# Substitutions in a minibinder against a polymerase beta nucleotidyltransferase domain-containing protein

The target was a polymerase beta nucleotidyltransferase domain-containing protein from the Microgenomates group.

Target sequence: MNINIDTKKLQDICETYDISYLGLFGSYAIGQEREDSDVDLLVDFNNTKSLLEKGRVLIELQNLFNREVDLVSRKNIKPSLKPFINNQLITLYGEK

Starting 63-residue minibinder: QNAELSFLERFLKFLKKQVERGFGPEVKEVLNSREMKEMLSKYEKSPKGKKIEEKYRKLRKKL

A model of the two together, with the target as the first chain:
């Protein structure tokens, strides 16, 4: 993994916002990132989150990664893309 | 405080992106919420808060 992040802070964010799973995909997961690449994160929550709460999660994760983050809910992934994302997914928190 | 104003700026940017993704009605609800108005009013007299208020109004007007 080409990203060095504070795993304690990651755990704290996930616990605070009831995240059940967080995984890395996209350019950072396959080692093809550029300096200006977004960090693509797949997220699942234990409960329904408001848009305000999702915004707070995004900003906390951007601070953690010190980079722009694209936060994608698993339910919003097109079925045709799921195999590709699942094959490259690197788990940061929780279980698939 | 400056940390809360930075959050408000980044949150408005996030909401603008959600409009582009087709979540306009959901964004409109957030922009009209008590929580949003309370955050904006807390800093309405500061120079940075006034700049954020203008961004808020521009986004709300498009919805």
């Amino acid at each position: 993994m080409n990203i060095n992040i504070d795993t304690k802070k990651l755990q704290d964010i996930c616990e605070t916002y009831d995240i059940s799973y967080l995984g890395l995909f996209g350019s950072y997961a396959i080692g093809q990132e550029r300096e200006d690449s977004d960090v693509d994160l797949l997220v699942d929550f234990n409960n329904t989150k408001s848009l305000l709460e999702k915004g707070r999660v995004l900003i906390e994760l951007q601070n953690l990664f010190n980079r722009e983050v694209d936060l994608v809910s698993r339910k919003n992934i097109k079925p045709s893309l799921k195999p590709f994302i699942n094959n490259q997914l690197i788990t940061l928190y929780g279980e698939k | 405080q400056n940390a809360e104003l930075s959050f408000l700026e980044r949150f408005l940017k996030f909401l603008k992106k959600q409009v582009e993704r087709g979540f306009g009605p959901e964004v409109k609800e957030v922009l009209n919420s008590r929580e949003m108005k309370e955050m904006l009013s807390k800093y309405e007299k500061s120079p940075k808060g006034k700049k954020i208020e203008e961004k808020y109004r521009k986004l709300r007007k498009k919805l």

All structures and effects on binding were computed, not measured, and may be mistaken.

## Round 1: Gln18Trp

Gln18, in binder helix 1, grazed target Leu51 and was replaced with tryptophan. Association was predicted to be disfavored relative to the starting design, which remained the baseline (the best design so far). The variant could not be placed reliably on the target, so crowding by the bulky indole was only a possible explanation.

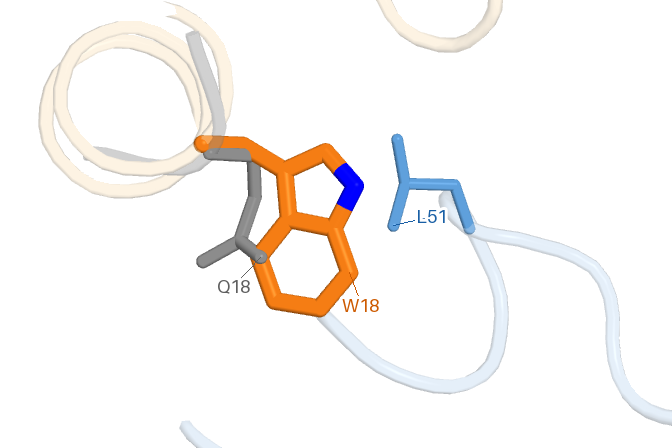
Gln18Trp overlaid on the earlier pose, with the old side chain in gray, the new one in orange and target Leu51 in blue. Only one of the repeated predictions is pictured each time, with dashes for its possible hydrogen bonds; the text counts only contacts that most of the models share.

## Round 2: Phe11Asn/Gly24Asp

Binder Phe11, in helix 1, lay against target Leu52 and Gly55, whereas Gly24, in helix 2, had no consistent target contact. The prediction was that Phe11Asn/Gly24Asp weakened binding, and the pair was dropped. No dependable bound arrangement emerged. Loss of aromatic packing was a plausible cause, but the two effects could not be separated.

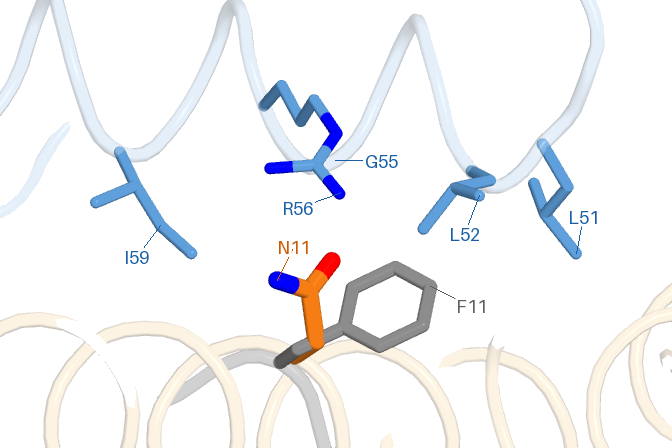
Phe11Asn overlaid on the earlier pose, near target Leu51, Leu52, Gly55, Arg56 and Ile59.

## Round 3: Leu15Asp

Leu15, in binder helix 1, rested on target Leu51. Relative to the baseline, Leu15Asp was predicted to disfavor complex formation and was not kept. The variant's position on the target was uncertain, but a carboxylate probably made a poor partner for a nonpolar leucine.

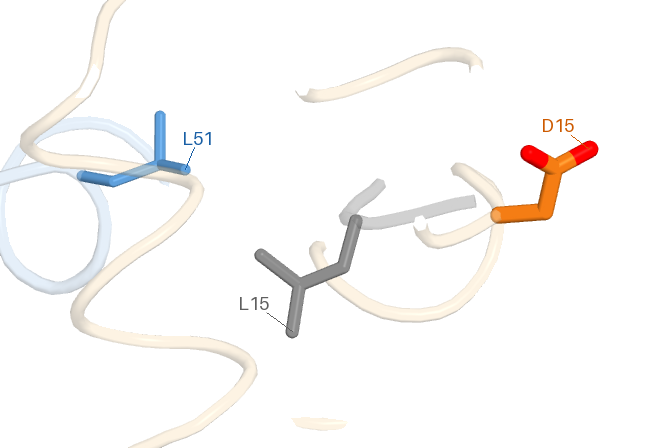
Leu15Asp overlaid on the earlier pose, beside target Leu51.

## Round 4: Phe11Val

Valine replaced binder Phe11, whose ring covered target Leu52 and Gly55. The variant was modelled as a weaker binder than the baseline and was discarded. It yielded no reliable pose. Because valine is also nonpolar, the result suggested that this position needed size or shape as well as hydrophobicity.

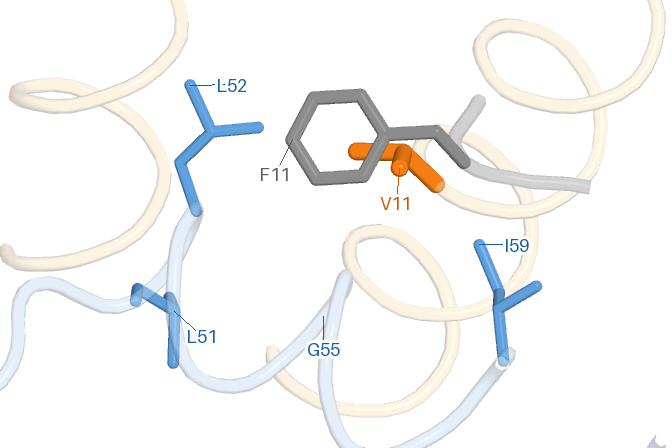
Phe11Val with target Leu51, Leu52, Gly55 and Ile59.

## Round 5: Phe23Glu

Phe23, in binder helix 2, made no lasting contact with the target. Predicted binding by the Phe23Glu variant surpassed that of the baseline, and the substitution was carried forward. Glu23 formed a hydrogen bond to target Asn76. The gain may have come from exchanging an unengaged ring for a side chain suited to this polar patch.

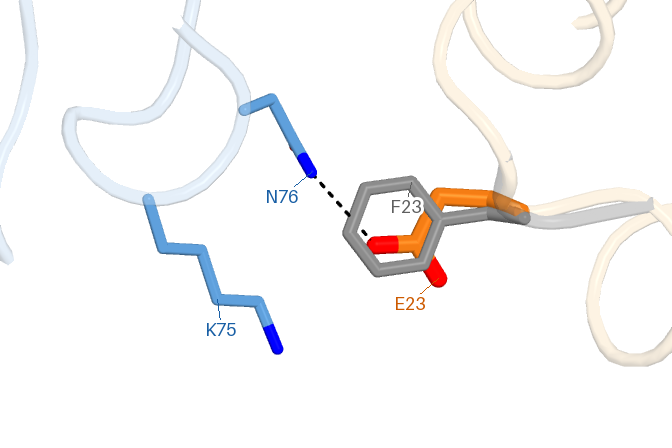
Phe23Glu near target Lys75 and Asn76, with the earlier binder overlaid on the new pose.

## Round 6: Phe7Trp

Phe7, in binder helix 1, touched target Ile59 in the baseline. With Phe7Trp, computed association was about on par with the baseline, so phenylalanine stayed. The indole lay against target Arg56 and Ile59, suggesting that the site accommodated a larger ring without benefiting from it.

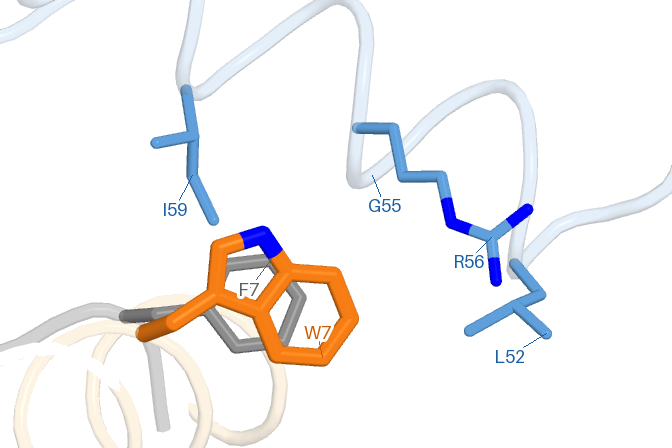
Phe7Trp with target Leu52, Gly55, Arg56 and Ile59.

## Round 7: Glu23Gln

Binder Glu23, hydrogen-bonded to target Asn76, was changed to its neutral amide. Glu23Gln was expected to strengthen binding and entered the baseline. Gln23 only brushed target Leu51 and Asn76, and binder Glu26 lost a hydrogen bond to the Leu51 backbone. These contacts did not explain the improvement.

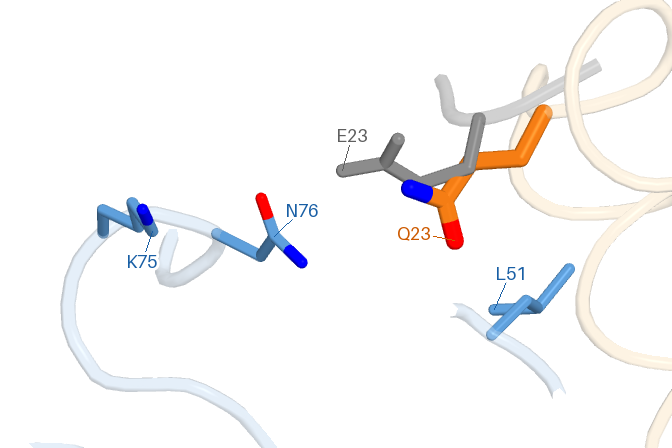
Glu23Gln with target Leu51, Lys75 and Asn76.

## Round 8: Lys55Arg

Lys55, in binder helix 4, had no stable contact with the target. In the prediction, Lys55Arg seemed to disfavor complex formation strongly, and the baseline was retained. Arginine kept the positive charge and likewise did not engage the target, leaving the large decline unexplained.

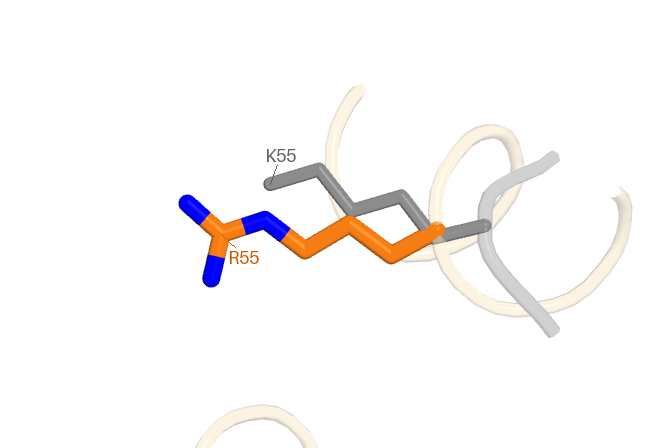
Lys55Arg in the binder, with no target residue near enough to be drawn.

## Round 9: Phe7His

Histidine replaced binder Phe7, which now lay across target Leu52, Arg56 and Ile59. The variant was predicted to be a far weaker binder than the baseline and was rejected. His7 retained only Ile59; elsewhere, binder Gln18 lost its packing with target Leu51, and binder Gln23 settled against target Asn76. Since tryptophan had been tolerated, the imidazole was probably too small or too polar for this surface.

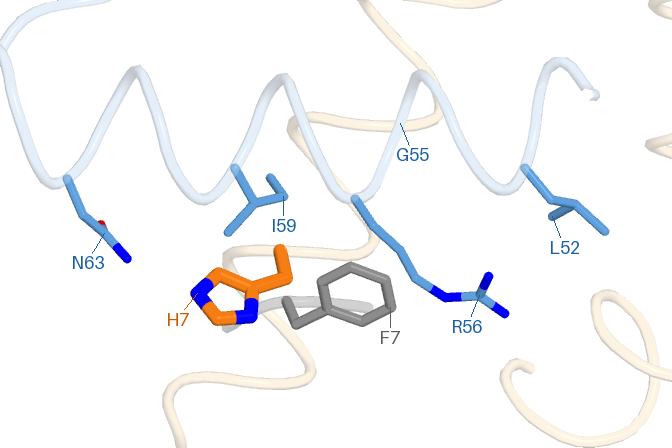
Phe7His with target Leu52, Gly55, Arg56, Ile59 and Asn63.

## Round 10: Arg10Glu

Arg10, in binder helix 1, leaned on target Ile59 and hydrogen-bonded to target Asn63. Computed binding by the Arg10Glu variant exceeded that of the baseline, and the charge reversal was adopted. Glu10 kept the Ile59 contact and hydrogen-bonded to target Gln62, while binder Gln18 lost its packing with target Leu51. The new hydrogen bond may have helped, but Glu10 also sat near the like-charged target Glu68, so the contacts explained the gain only in part.

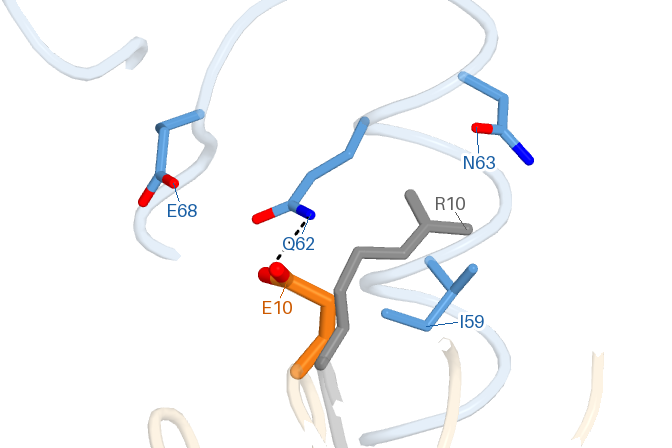
Arg10Glu with target Ile59, Gln62, Asn63 and Glu68.

## Round 11: Val30Ala

Val30, in binder helix 2, contacted target Leu51. For the binder carrying Val30Ala, predicted association was favored over the baseline, which it replaced. Ala30 still reached Leu51, and binder Phe7 gained contact with target Gly55. The smaller side chain may have let the binder seat more closely, and alanine's greater helix propensity may also have contributed.

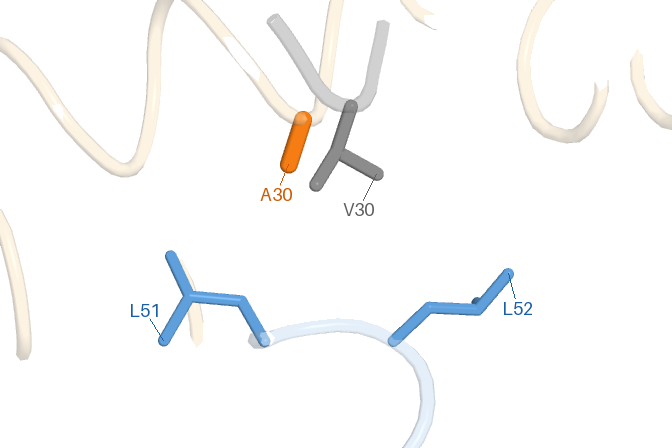
Val30Ala with target Leu51 and Leu52.

## Round 12: Phe11His

Binder Phe11 now spanned target Leu51, Leu52 and Gly55. The calculation indicated that Phe11His greatly weakened binding, and it was not kept. His11 still lay against Leu52 and Gly55 and hydrogen-bonded to the Leu51 backbone. That bond apparently could not repay the cost of placing a polar ring in a hydrophobic site.

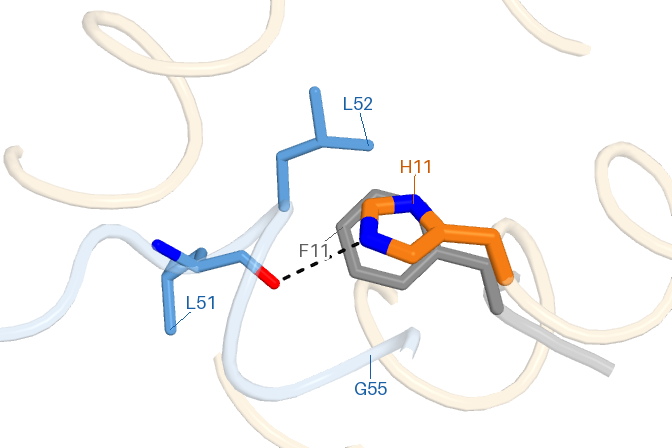
Phe11His with target Leu51, Leu52 and Gly55.

## Round 13: Phe11Val

Phe11Val recurred on the current baseline, removing the ring that covered target Leu51, Leu52 and Gly55. It was predicted to disfavor complex formation markedly and was again discarded. Val11 merely skimmed target Leu52 and Ile59. Binder Phe7 lost contact with Leu52 and Gly55, although binder Gln18 gained contact with Leu51. Valine was probably too short to fill the space over the target's glycine or to support the neighboring ring.

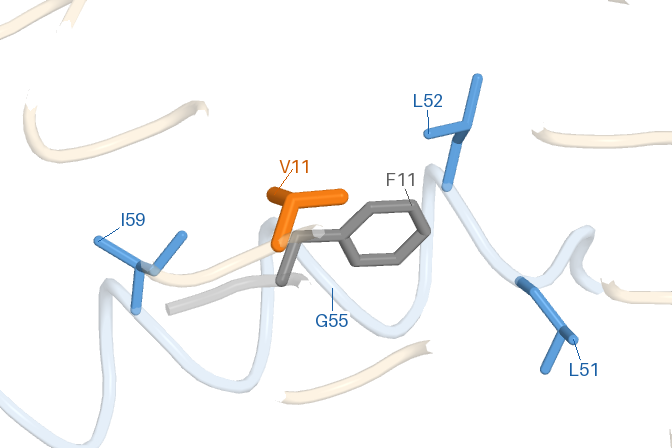
Phe11Val beside target Leu51, Leu52, Gly55 and Ile59.

## Round 14: Phe11Glu

Glutamate replaced binder Phe11 at its contact with target Leu51, Leu52 and Gly55. The variant was modelled as a much weaker binder, and the baseline stood. Glu11 touched only Leu52. Binder Phe7 lost Gly55 and binder Lys17 lost its salt bridge to target Asp38, while binder Gln18 gained Leu51. Like the other replacements here, glutamate presumably lacked the broad nonpolar face that the site required.

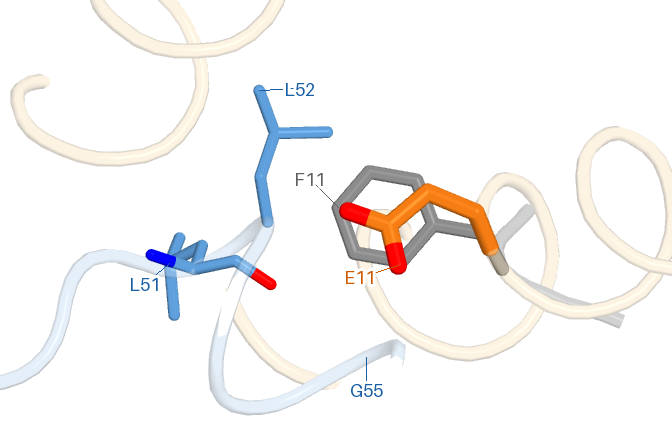
Phe11Glu with target Leu51, Leu52 and Gly55.

## Round 15: Lys17Ser

Lys17, in binder helix 1, formed a salt bridge with target Asp38. Predicted binding by the Lys17Ser variant trailed that of the baseline, so lysine stayed. Ser17 found no regular partner on the target; binder Phe7 also lost target Gly55, and binder Gln23 lost a hydrogen bond to target Asn76. Serine likely lacked both the reach and the charge for this acidic region.

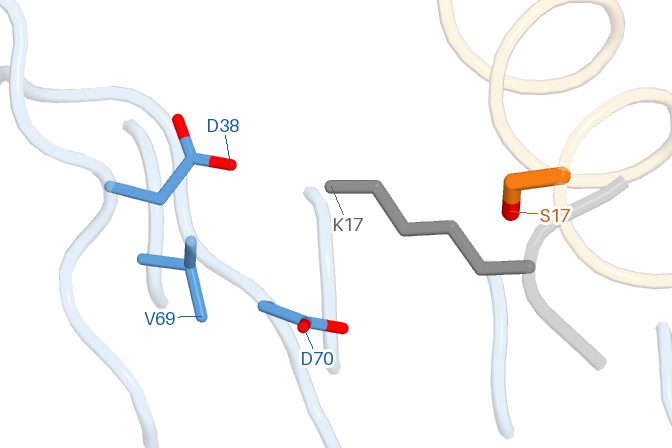
Lys17Ser with target Asp38, Val69 and Asp70.

## Round 16: Phe7Glu/Arg21Asp

In binder helix 1, Phe7 covered target Leu52, Gly55, Arg56 and Ile59, and Arg21 formed a salt bridge with target Asp70. With Phe7Glu/Arg21Asp, computed association was strongly disfavored relative to the baseline, and neither substitution was kept. Glu7 touched only Ile59, and Asp21 had no persistent target contact. Binder Glu10 also lost Ile59, and binder Lys17 lost its bridge to target Asp38. Reduced hydrophobic packing and an acid facing Asp70 could each have contributed, but neither was tested alone.

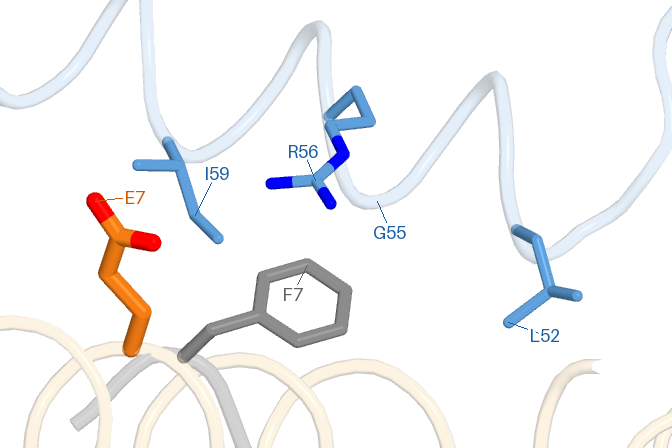
Phe7Glu with target Leu52, Gly55, Arg56 and Ile59.

## Round 17: Gln23Glu/Glu29Lys

In binder helix 2, Gln23 rested against and hydrogen-bonded to target Asn76, whereas Glu29 had no sustained target contact. The prediction was that Gln23Glu/Glu29Lys strengthened binding, and both were carried forward. Glu23 kept the Asn76 interactions and added a salt bridge to target Lys75; Lys29 did not engage the target. The bridge may have helped, but glutamine had been preferred in round 7, so the gain could have depended on Lys29 or on the intervening substitutions.

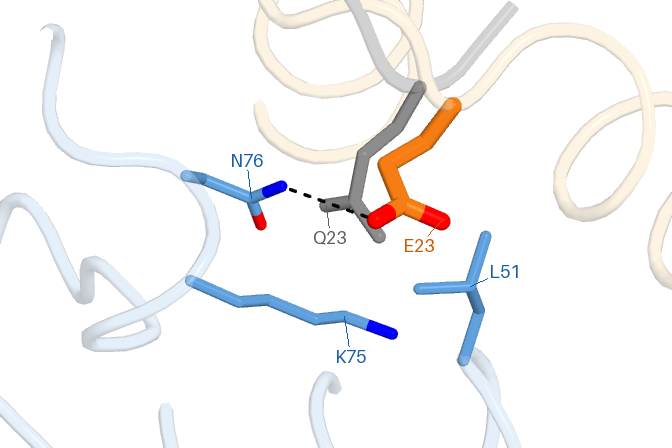
Gln23Glu with target Leu51, Lys75 and Asn76.

## Arg10Glu/Phe23Glu/Glu29Lys/Val30Ala

The best design overall carried these four substitutions. It was predicted to bind far better than the starting design, with a confidently modelled interface.

Final sequence: QNAELSFLEEFLKFLKKQVERGEGPEVKKALNSREMKEMLSKYEKSPKGKKIEEKYRKLRKKL

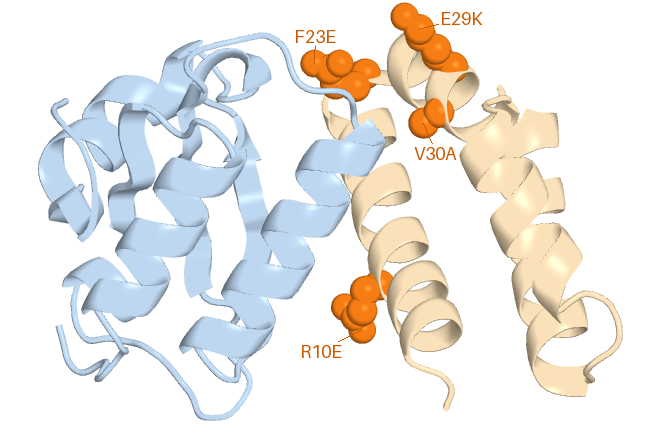
The whole final complex, with the target in pale blue, the binder in pale orange and side chains differing from the start as orange spheres.

The predictions favored a hydrophobic binder face over target Leu51, Leu52, Gly55, Leu58 and Ile59, centered on Phe7, Phe11 and the unvaried Phe14. Binder position 11 preferred phenylalanine to every alternative tried, and position 7 accepted phenylalanine or tryptophan. Around target Leu51, leucine was favored over aspartate at position 15, and alanine over valine at position 30.

At the periphery, the favored design placed long basic side chains opposite target acids: binder Lys13 with Glu68, Lys17 with Asp38 and Asp70, and Arg21 with Asp70. Binder Glu35, also unvaried, paired with target Arg56. The predictions further favored glutamate at position 10, near target Gln62, and glutamate or glutamine at position 23, near target Asn76, depending on context. They disfavored smaller or polar replacements for the central rings, an acid at position 15, removal of the Lys17 salt bridge and, for no evident reason, the binder's conservative Lys55Arg substitution.